The target was a 4-hydroxybenzoyl-CoA thioesterase of the thioesterase superfamily, from Alphaproteobacteria.

Target sequence: MPRHLHPIRVYYEDTDAGGIVYHSCYLNFAERARTEMVRDLGISQQSLLQEGTAFAVRRAVVDFLRPARLDDLLTVETELCSVGGASLDLAQTIRRNDDGTELVRIEVRLGYITLSGRPTRLPAAMRDLFGTWISERQ

Starting nanobody, numbered sequentially along the chain: QVQLQESGGGLVQAGGSLRLSCKASGITLSSYDTTWYRQAPGKERELVALIFRDGNTKTVDSVKGRFTISRDNVQNTVYLEMNNLKPEDTAVYYCNAFTNSGEDDYWGQGTQVTVSS

Predicted structure:
């Protein structure tokens, strides 16, 4: 199960005055997908916060290839590429469902941090759990 | 003083069942996430199953449908129910309790499971 799929419907609130999805909304769609991937793995972000840790985006590289429009049905595809001692590297692709067109490509590095913003290490069991979702080459 | 004590291992024929127990003292397991690991001779230790403090569970694909992790809060014990055992399940099984910060990370001494063909 190396690739997680998360559906998004484009609503009016996601669109700009020009009738297309505002570029920052794609980052929000991607964040929702990462949140659901982590939830499906069983990790509670609320429990992390209660113990003084969180995941935070440390770097994102975004290619905006084609626009999405009102009422489009999209899929955010999330693949966990690597697990470090205090970080996760992910690849996310946002596709339009009706024709499979790749709209946005995102490379994300998440850091595991204390609430003061300093890097902290993932517990061994958490790293191992993420490791079960690492993509395998064909 | 925190202690995790595994029990319930032993020798069993292929297709058989065992239930492992991890009894804790010095901590309350419902406040921790608890994991079963195993280590076969010559192999690295590997995750088998995890029960989160909220009761949600995960098992790895190699044992899905055969192993079930559970927790009894009254007995302060986490179980691993192992059914339809195979020779490749032969390993020392370890219990681990941990917190998200990594501040607490407790391990038992392990219990041997041997599955004969």
């Amino acid at each position: 199960m190396p690739r997680h799929l998360h559906p998004i419907r484009v609503y009016y609130e996601d669109t700009d005055a020009g009738g297309i999805v505002y570029h920052s909304c794609y980052l929000n769609f991607a964040e929702r997908a990462r949140t659901e991937m982590v939830r499906d793995l069983g990790i509670s972000q609320q429990s992390l916060l209660q113990e003084g840790t969180a995941f935070a985006v440390r770097r994102a590289v975004v290619d905006f290839l084609r626009p999405a429009r009102l009422d489009d049905l999209l899929t955010v595809e999330t693949e966990l590429c690597s697990v470090g001692g205090a970080s996760l590297d992910l690849a996310q692709t946002i596709r339009r469902n009706d024709d499979g067109t790749e709209l946005v490509r995102i490379e994300v590095r998440l850091g595991y941090i204390t609430l003061s913003g300093r890097p902290t290490r993932l517990p061994a069991a958490m790293r191992d759990l993420f490791g079960t979702w690492i993509s395998e080459r064909q | 003083q925190v202690q995790l004590q595994e029990s319930g291992g032993g020798l069993v024929q292929a297709g058989g069942s065992l239930r492992l127990s991890c009894k804790a003292s010095g901590i309350t397991l419902s406040s921790y996430d608890t994991t079963w690991y195993r280590q076969a001779p010559g192999k690295e230790r590997e995750l088998v199953a995890l029960i989160f403090r909220d009761g949600n569970t995960k098992t790895v694909d190699s044992v899905k449908g055969r192993f079930t992790i559970s927790r009894d809060n009254v007995q302060n014990t986490v179980y691993l129910e192992m059914n339809n055992l195979k020779p490749e399940d032969t390993a020392v099984y370890y219990c681990n309790a941990f917190t998200n910060s990594g501040e607490d990370d407790y391990w038992g001494q392990g219990t041997q499971v041997t599955v004969s063909s």

Nothing was measured in the lab; every structure and effect described here was a computational prediction.

## Step 1: F98W

F98W, in the nanobody's CDR3, raised predicted affinity. The phenylalanine had rested against target P123 and A125, and tryptophan kept those contacts while reaching M126 as well. The larger ring probably covered more of this nonpolar patch. The mutation was carried forward.

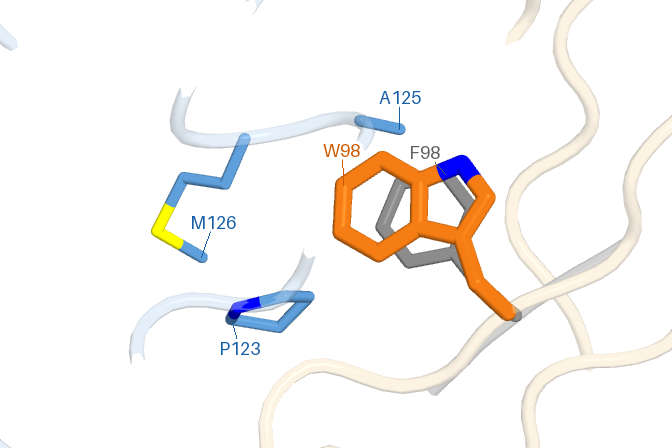
F98W beside target P123, A125 and M126, with the old side chain in gray, the new one in orange and target residues in blue. Dashes in these pictures mark polar contacts in a single prediction; only those that persist from model to model count as bonds in the text.

## Step 2: L50V

Predicted affinity was essentially unchanged by L50V in CDR2. Leucine had only grazed target L129, whereas valine packed against it, as did the binder's W98 in this variant. The added contact brought no clear benefit, and L50 stayed.

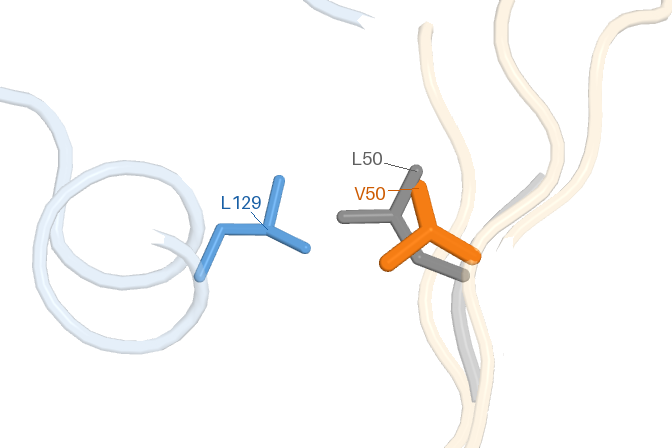
L50V and target L129.

## Step 3: G102P

G102P in CDR3 was predicted to destabilize the complex. Glycine had brushed target P123, while proline made no lasting contact. Nearby, the binder's N100 gained hydrogen bonds to target E51 and Y112, but lost its backbone bond to Y112 and its packing against L48 and M126. Proline's restricted backbone may have shifted the loop, so glycine was retained.

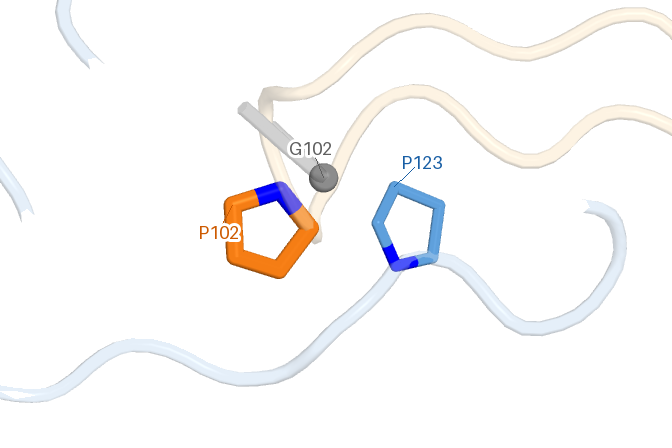
G102P with target P123.

## Step 4: T35W

With T35W in CDR1, predicted affinity fell sharply. Threonine had sat at the edge of contact with target A125, and the tryptophan variant could not be placed on the target with confidence. There was probably too little room for an indole ring. The mutation was dropped.

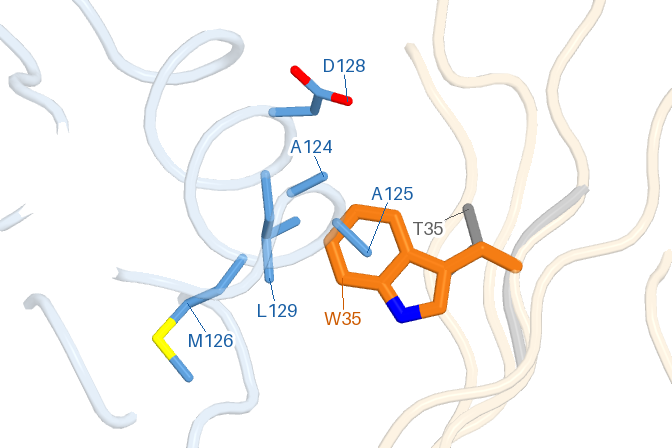
T35W laid onto the earlier design's pose, near target A124, A125, M126, D128 and L129.

## Step 5: N96R

N96R, at the base of CDR3, was predicted to destabilize the complex severely. Asparagine had lightly touched target A125; arginine packed against it and formed a salt bridge with D128. The binder's L50 and F52 also gained packing, on target L129 and L41 respectively. These apparently favorable contacts did not explain the loss, and N96 remained.

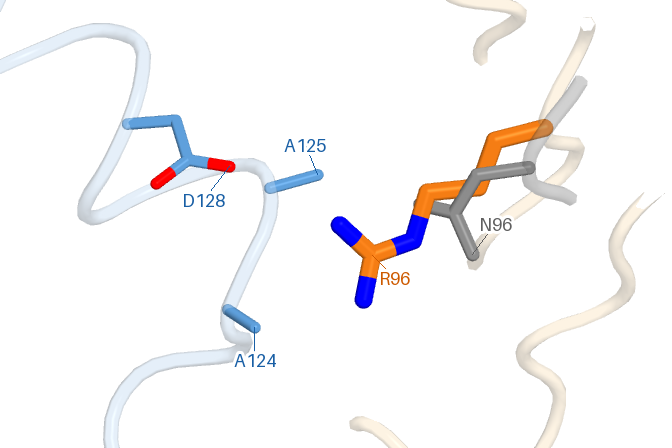
N96R alongside target A124, A125 and D128.

## Step 6: F52L

F52L in CDR2 caused a large drop in predicted affinity and was discarded. Phenylalanine had lain across target G42 and I43, but leucine reached only G42. New hydrogen bonds, from the binder's D61 backbone to target E136 and from its N100 to target S47, did not compensate. A broad, flat ring seemed to suit this loop, where glycine leaves the backbone exposed.

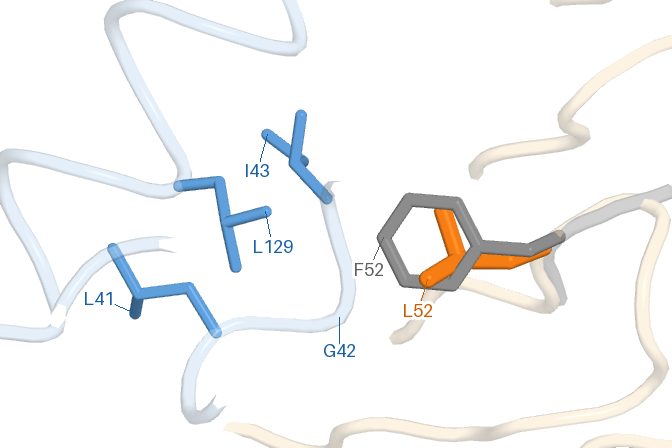
F52L with target L41, G42, I43 and L129.

## Step 7: S101Y

Predicted affinity fell steeply with S101Y in CDR3. Serine had made a backbone hydrogen bond to target E51; tyrosine lost it and lay against T53 and T114 instead. Accommodating the ring may have pulled the loop away from E51. Serine was kept.

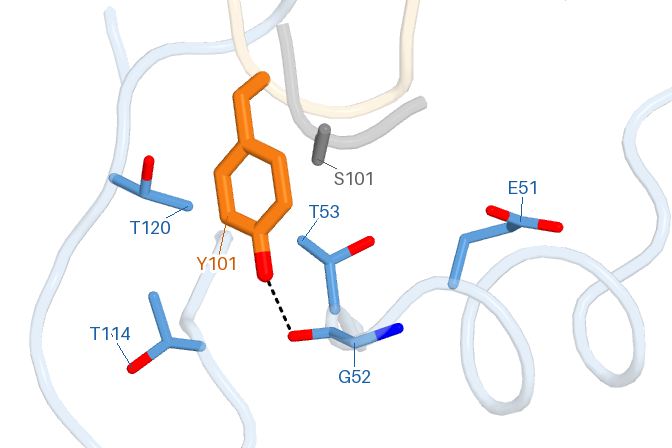
S101Y among target E51, G52, T53, T114 and T120.

## Step 8: W98L

W98L was predicted to destabilize the complex greatly. Tryptophan had covered target P123, A125 and M126, whereas the leucine variant had no reliable binding pose. A hydrophobic side chain alone was apparently not enough for this patch, and the best design so far still carried only F98W.

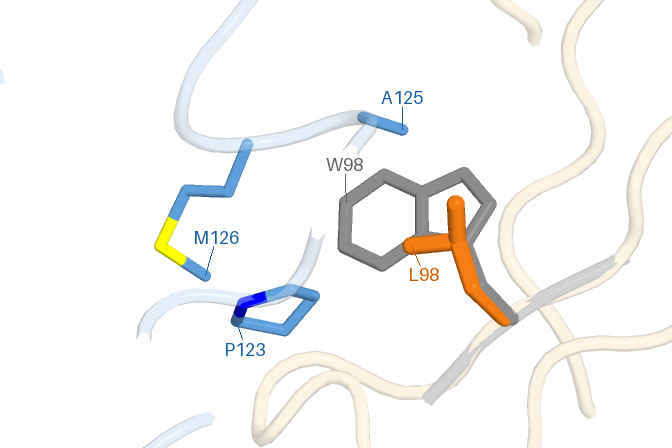
W98L superimposed on the earlier design's pose, beside target P123, A125 and M126.

## Step 9: T35D

T35D lowered predicted affinity by a wide margin and was rejected. Threonine's light contact with target A125 gave way to a complex that could not be modelled confidently. Burying a carboxylate here may have been costly. Together with the tryptophan result, this suggested a site intolerant of both bulk and negative charge.

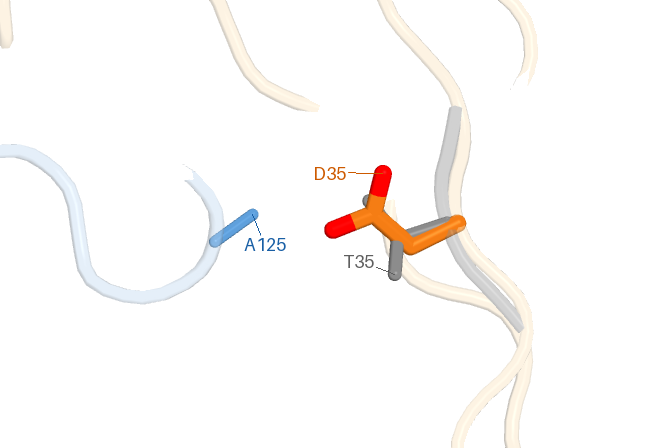
T35D placed on the earlier design's pose, next to target A125.

## Step 10: D33H

Predicted affinity rose with D33H in CDR1. Aspartate had made no persistent target contact, while histidine just reached target E51, and the binder's N100 gained a hydrogen bond to that glutamate. With so little direct contact, the benefit may have come from removing a negative charge near E51. The best design so far became D33H/F98W.

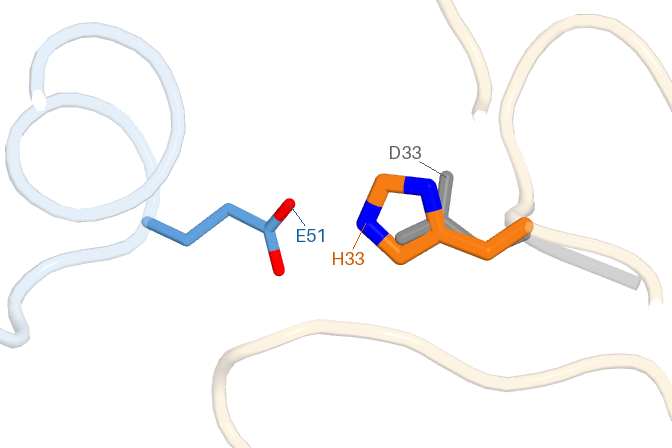
D33H and target E51.

## Step 11: L50Y

L50Y was predicted to destabilize the complex. Like leucine in this design, tyrosine packed against target L129, and it added hydrogen bonds to the backbone of A125 and L129. However, the binder's F52 lost its contact with target I43. The bulkier side chain may have displaced that neighboring ring, and leucine stayed.

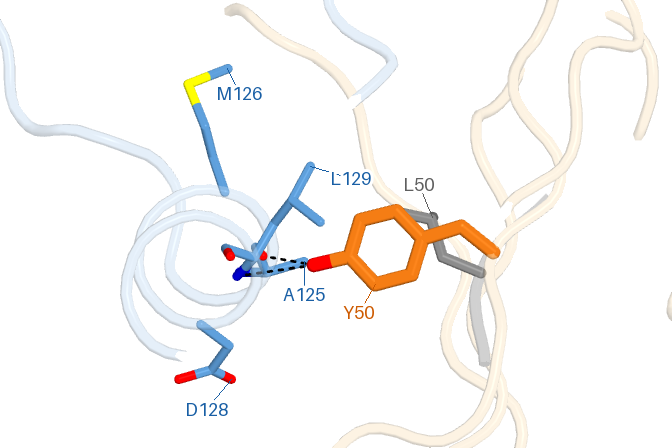
L50Y near target A125, M126, D128 and L129.

## Step 12: H33S

H33S left predicted affinity about where it was. Serine lacked histidine's slight contact with target E51, and the binder's S101 lost its backbone bond to that residue, while its N56 gained a hydrogen bond to the backbone of target G42. The result fitted the idea that losing aspartate had mattered more than gaining histidine. H33 was retained.

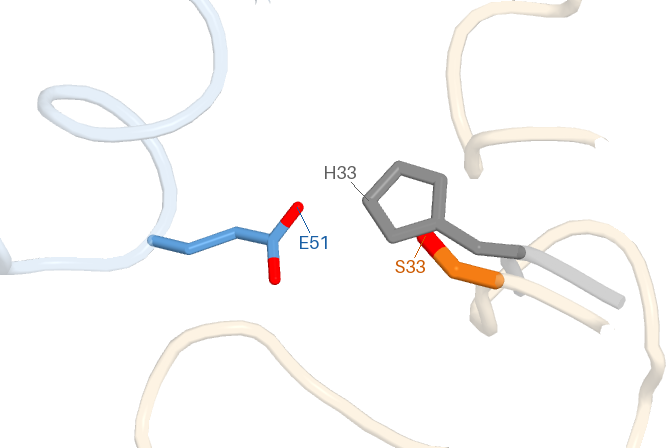
H33S with target E51.

## Step 13: N100F

N100F in CDR3 was predicted to stabilize the complex. Asparagine had packed against target L48, E51 and M126, with backbone hydrogen bonds to E51 and Y112. Phenylalanine preserved all of these and extended the packing to I43 and S47. The asparagine's side-chain bond to E51 disappeared, as did the backbone bond from the binder's S101, but its H33 now hydrogen-bonded to E51.

The ring probably filled a largely hydrophobic pocket better than the small amide had. D33H/F98W/N100F became the best design so far.

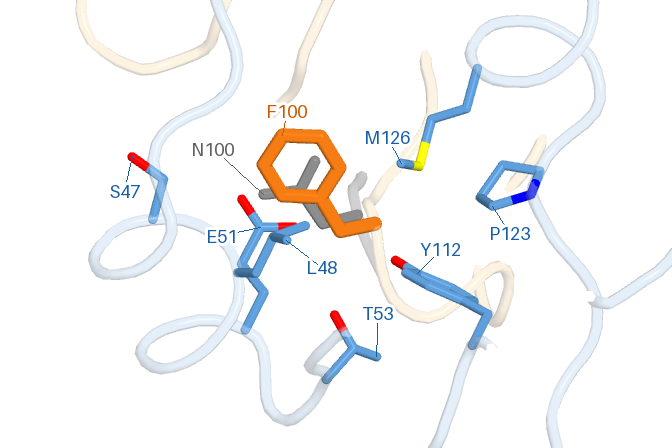
N100F among target S47, L48, E51, T53, Y112, P123 and M126.

## Step 14: L50I

L50I made no appreciable difference to predicted affinity. Isoleucine packed against target L129, which leucine only skimmed in this design. As with valine, closer aliphatic contact seemed to add little, and the mutation was not adopted.

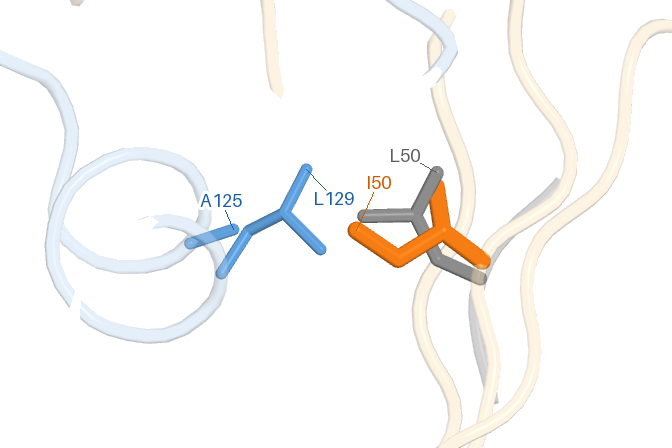
L50I beside target A125 and L129.

## Step 15: T28L

Predicted affinity held steady with T28L in CDR1. Neither threonine nor leucine made sustained contact with the target, so the added hydrophobic surface presumably had nothing to bury against. Threonine remained.

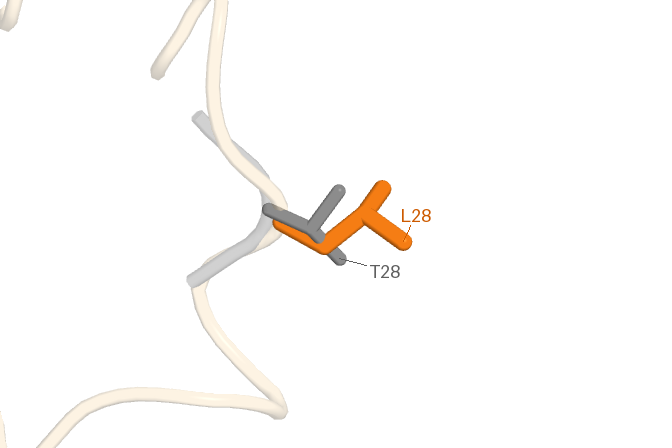
T28L, with no target residue close enough to be drawn.

## Step 16: W98L

W98L, now made in the design carrying H33 and F100, lowered predicted affinity. Leucine stayed against target P123 and A125 but fell short of M126, which tryptophan had reached. The penalty was milder than in step 8, perhaps because the intervening mutations together held the nanobody in place. W98 was kept.

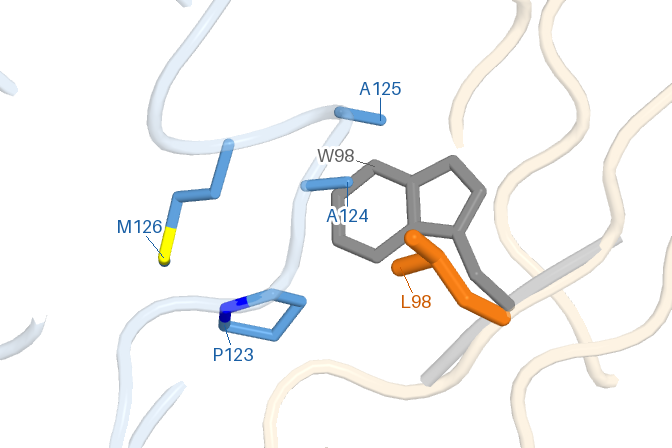
W98L with target P123, A124, A125 and M126.

## Step 17: F52E

F52E was predicted to destabilize the complex strongly. Phenylalanine's packing on target G42 and I43 was reduced to glancing contacts with those residues and S47, and the binder's D61 lost its packing against target E136. Like leucine, glutamate probably could not replace the ring's flat surface, and its charge was a poor match for this nonpolar loop. The mutation was discarded.

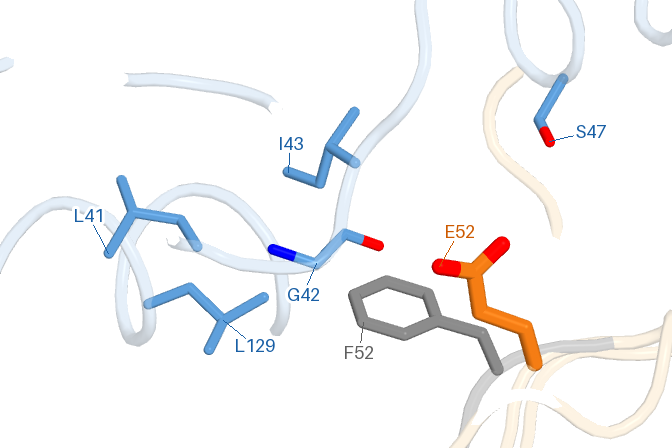
F52E near target L41, G42, I43, S47 and L129.

## The final design and the target's preferences

The best design overall was D33H/F98W/N100F, with a confidently modelled interface and much higher predicted affinity than the starting nanobody.

Final sequence: QVQLQESGGGLVQAGGSLRLSCKASGITLSSYHTTWYRQAPGKERELVALIFRDGNTKTVDSVKGRFTISRDNVQNTVYLEMNNLKPEDTAVYYCNAWTFSGEDDYWGQGTQVTVSS

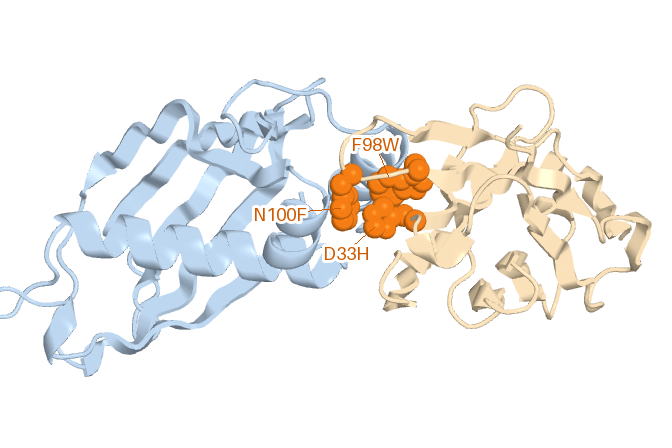
The whole final complex, with the target in pale blue, the binder in pale orange and side chains that differ from the start as orange spheres.

The predictions favored aromatic side chains at three binder positions. F52 covered target G42 and I43, and W98 spanned P123, A125 and M126. F100 sat among I43, S47, L48, E51 and M126, while its backbone bonded to E51 and Y112. At binder position 33, near target E51, histidine was preferred to aspartate, and serine did about as well as histidine.

Other binder contacts were present but never varied. Y37 hydrogen-bonded to target D128, L47 packed against D128 and L129, and K58 bonded to the backbone of D40 and lay against L41. D61 sat close to the like charge of target E136.

Around the aromatic core, the predictions favored leaving the binder's T35, N96, S101 and G102 alone and keeping position 50 aliphatic, as leucine, valine or isoleucine. They disfavored leucine in place of the rings at 52 or 98, acids at 35 or 52, bulky side chains at 35, 50, 96 or 101, and proline at 102. An added salt bridge or hydrogen bond did not by itself raise predicted affinity; the gains came with broader nonpolar coverage and, probably, with less negative charge near target E51.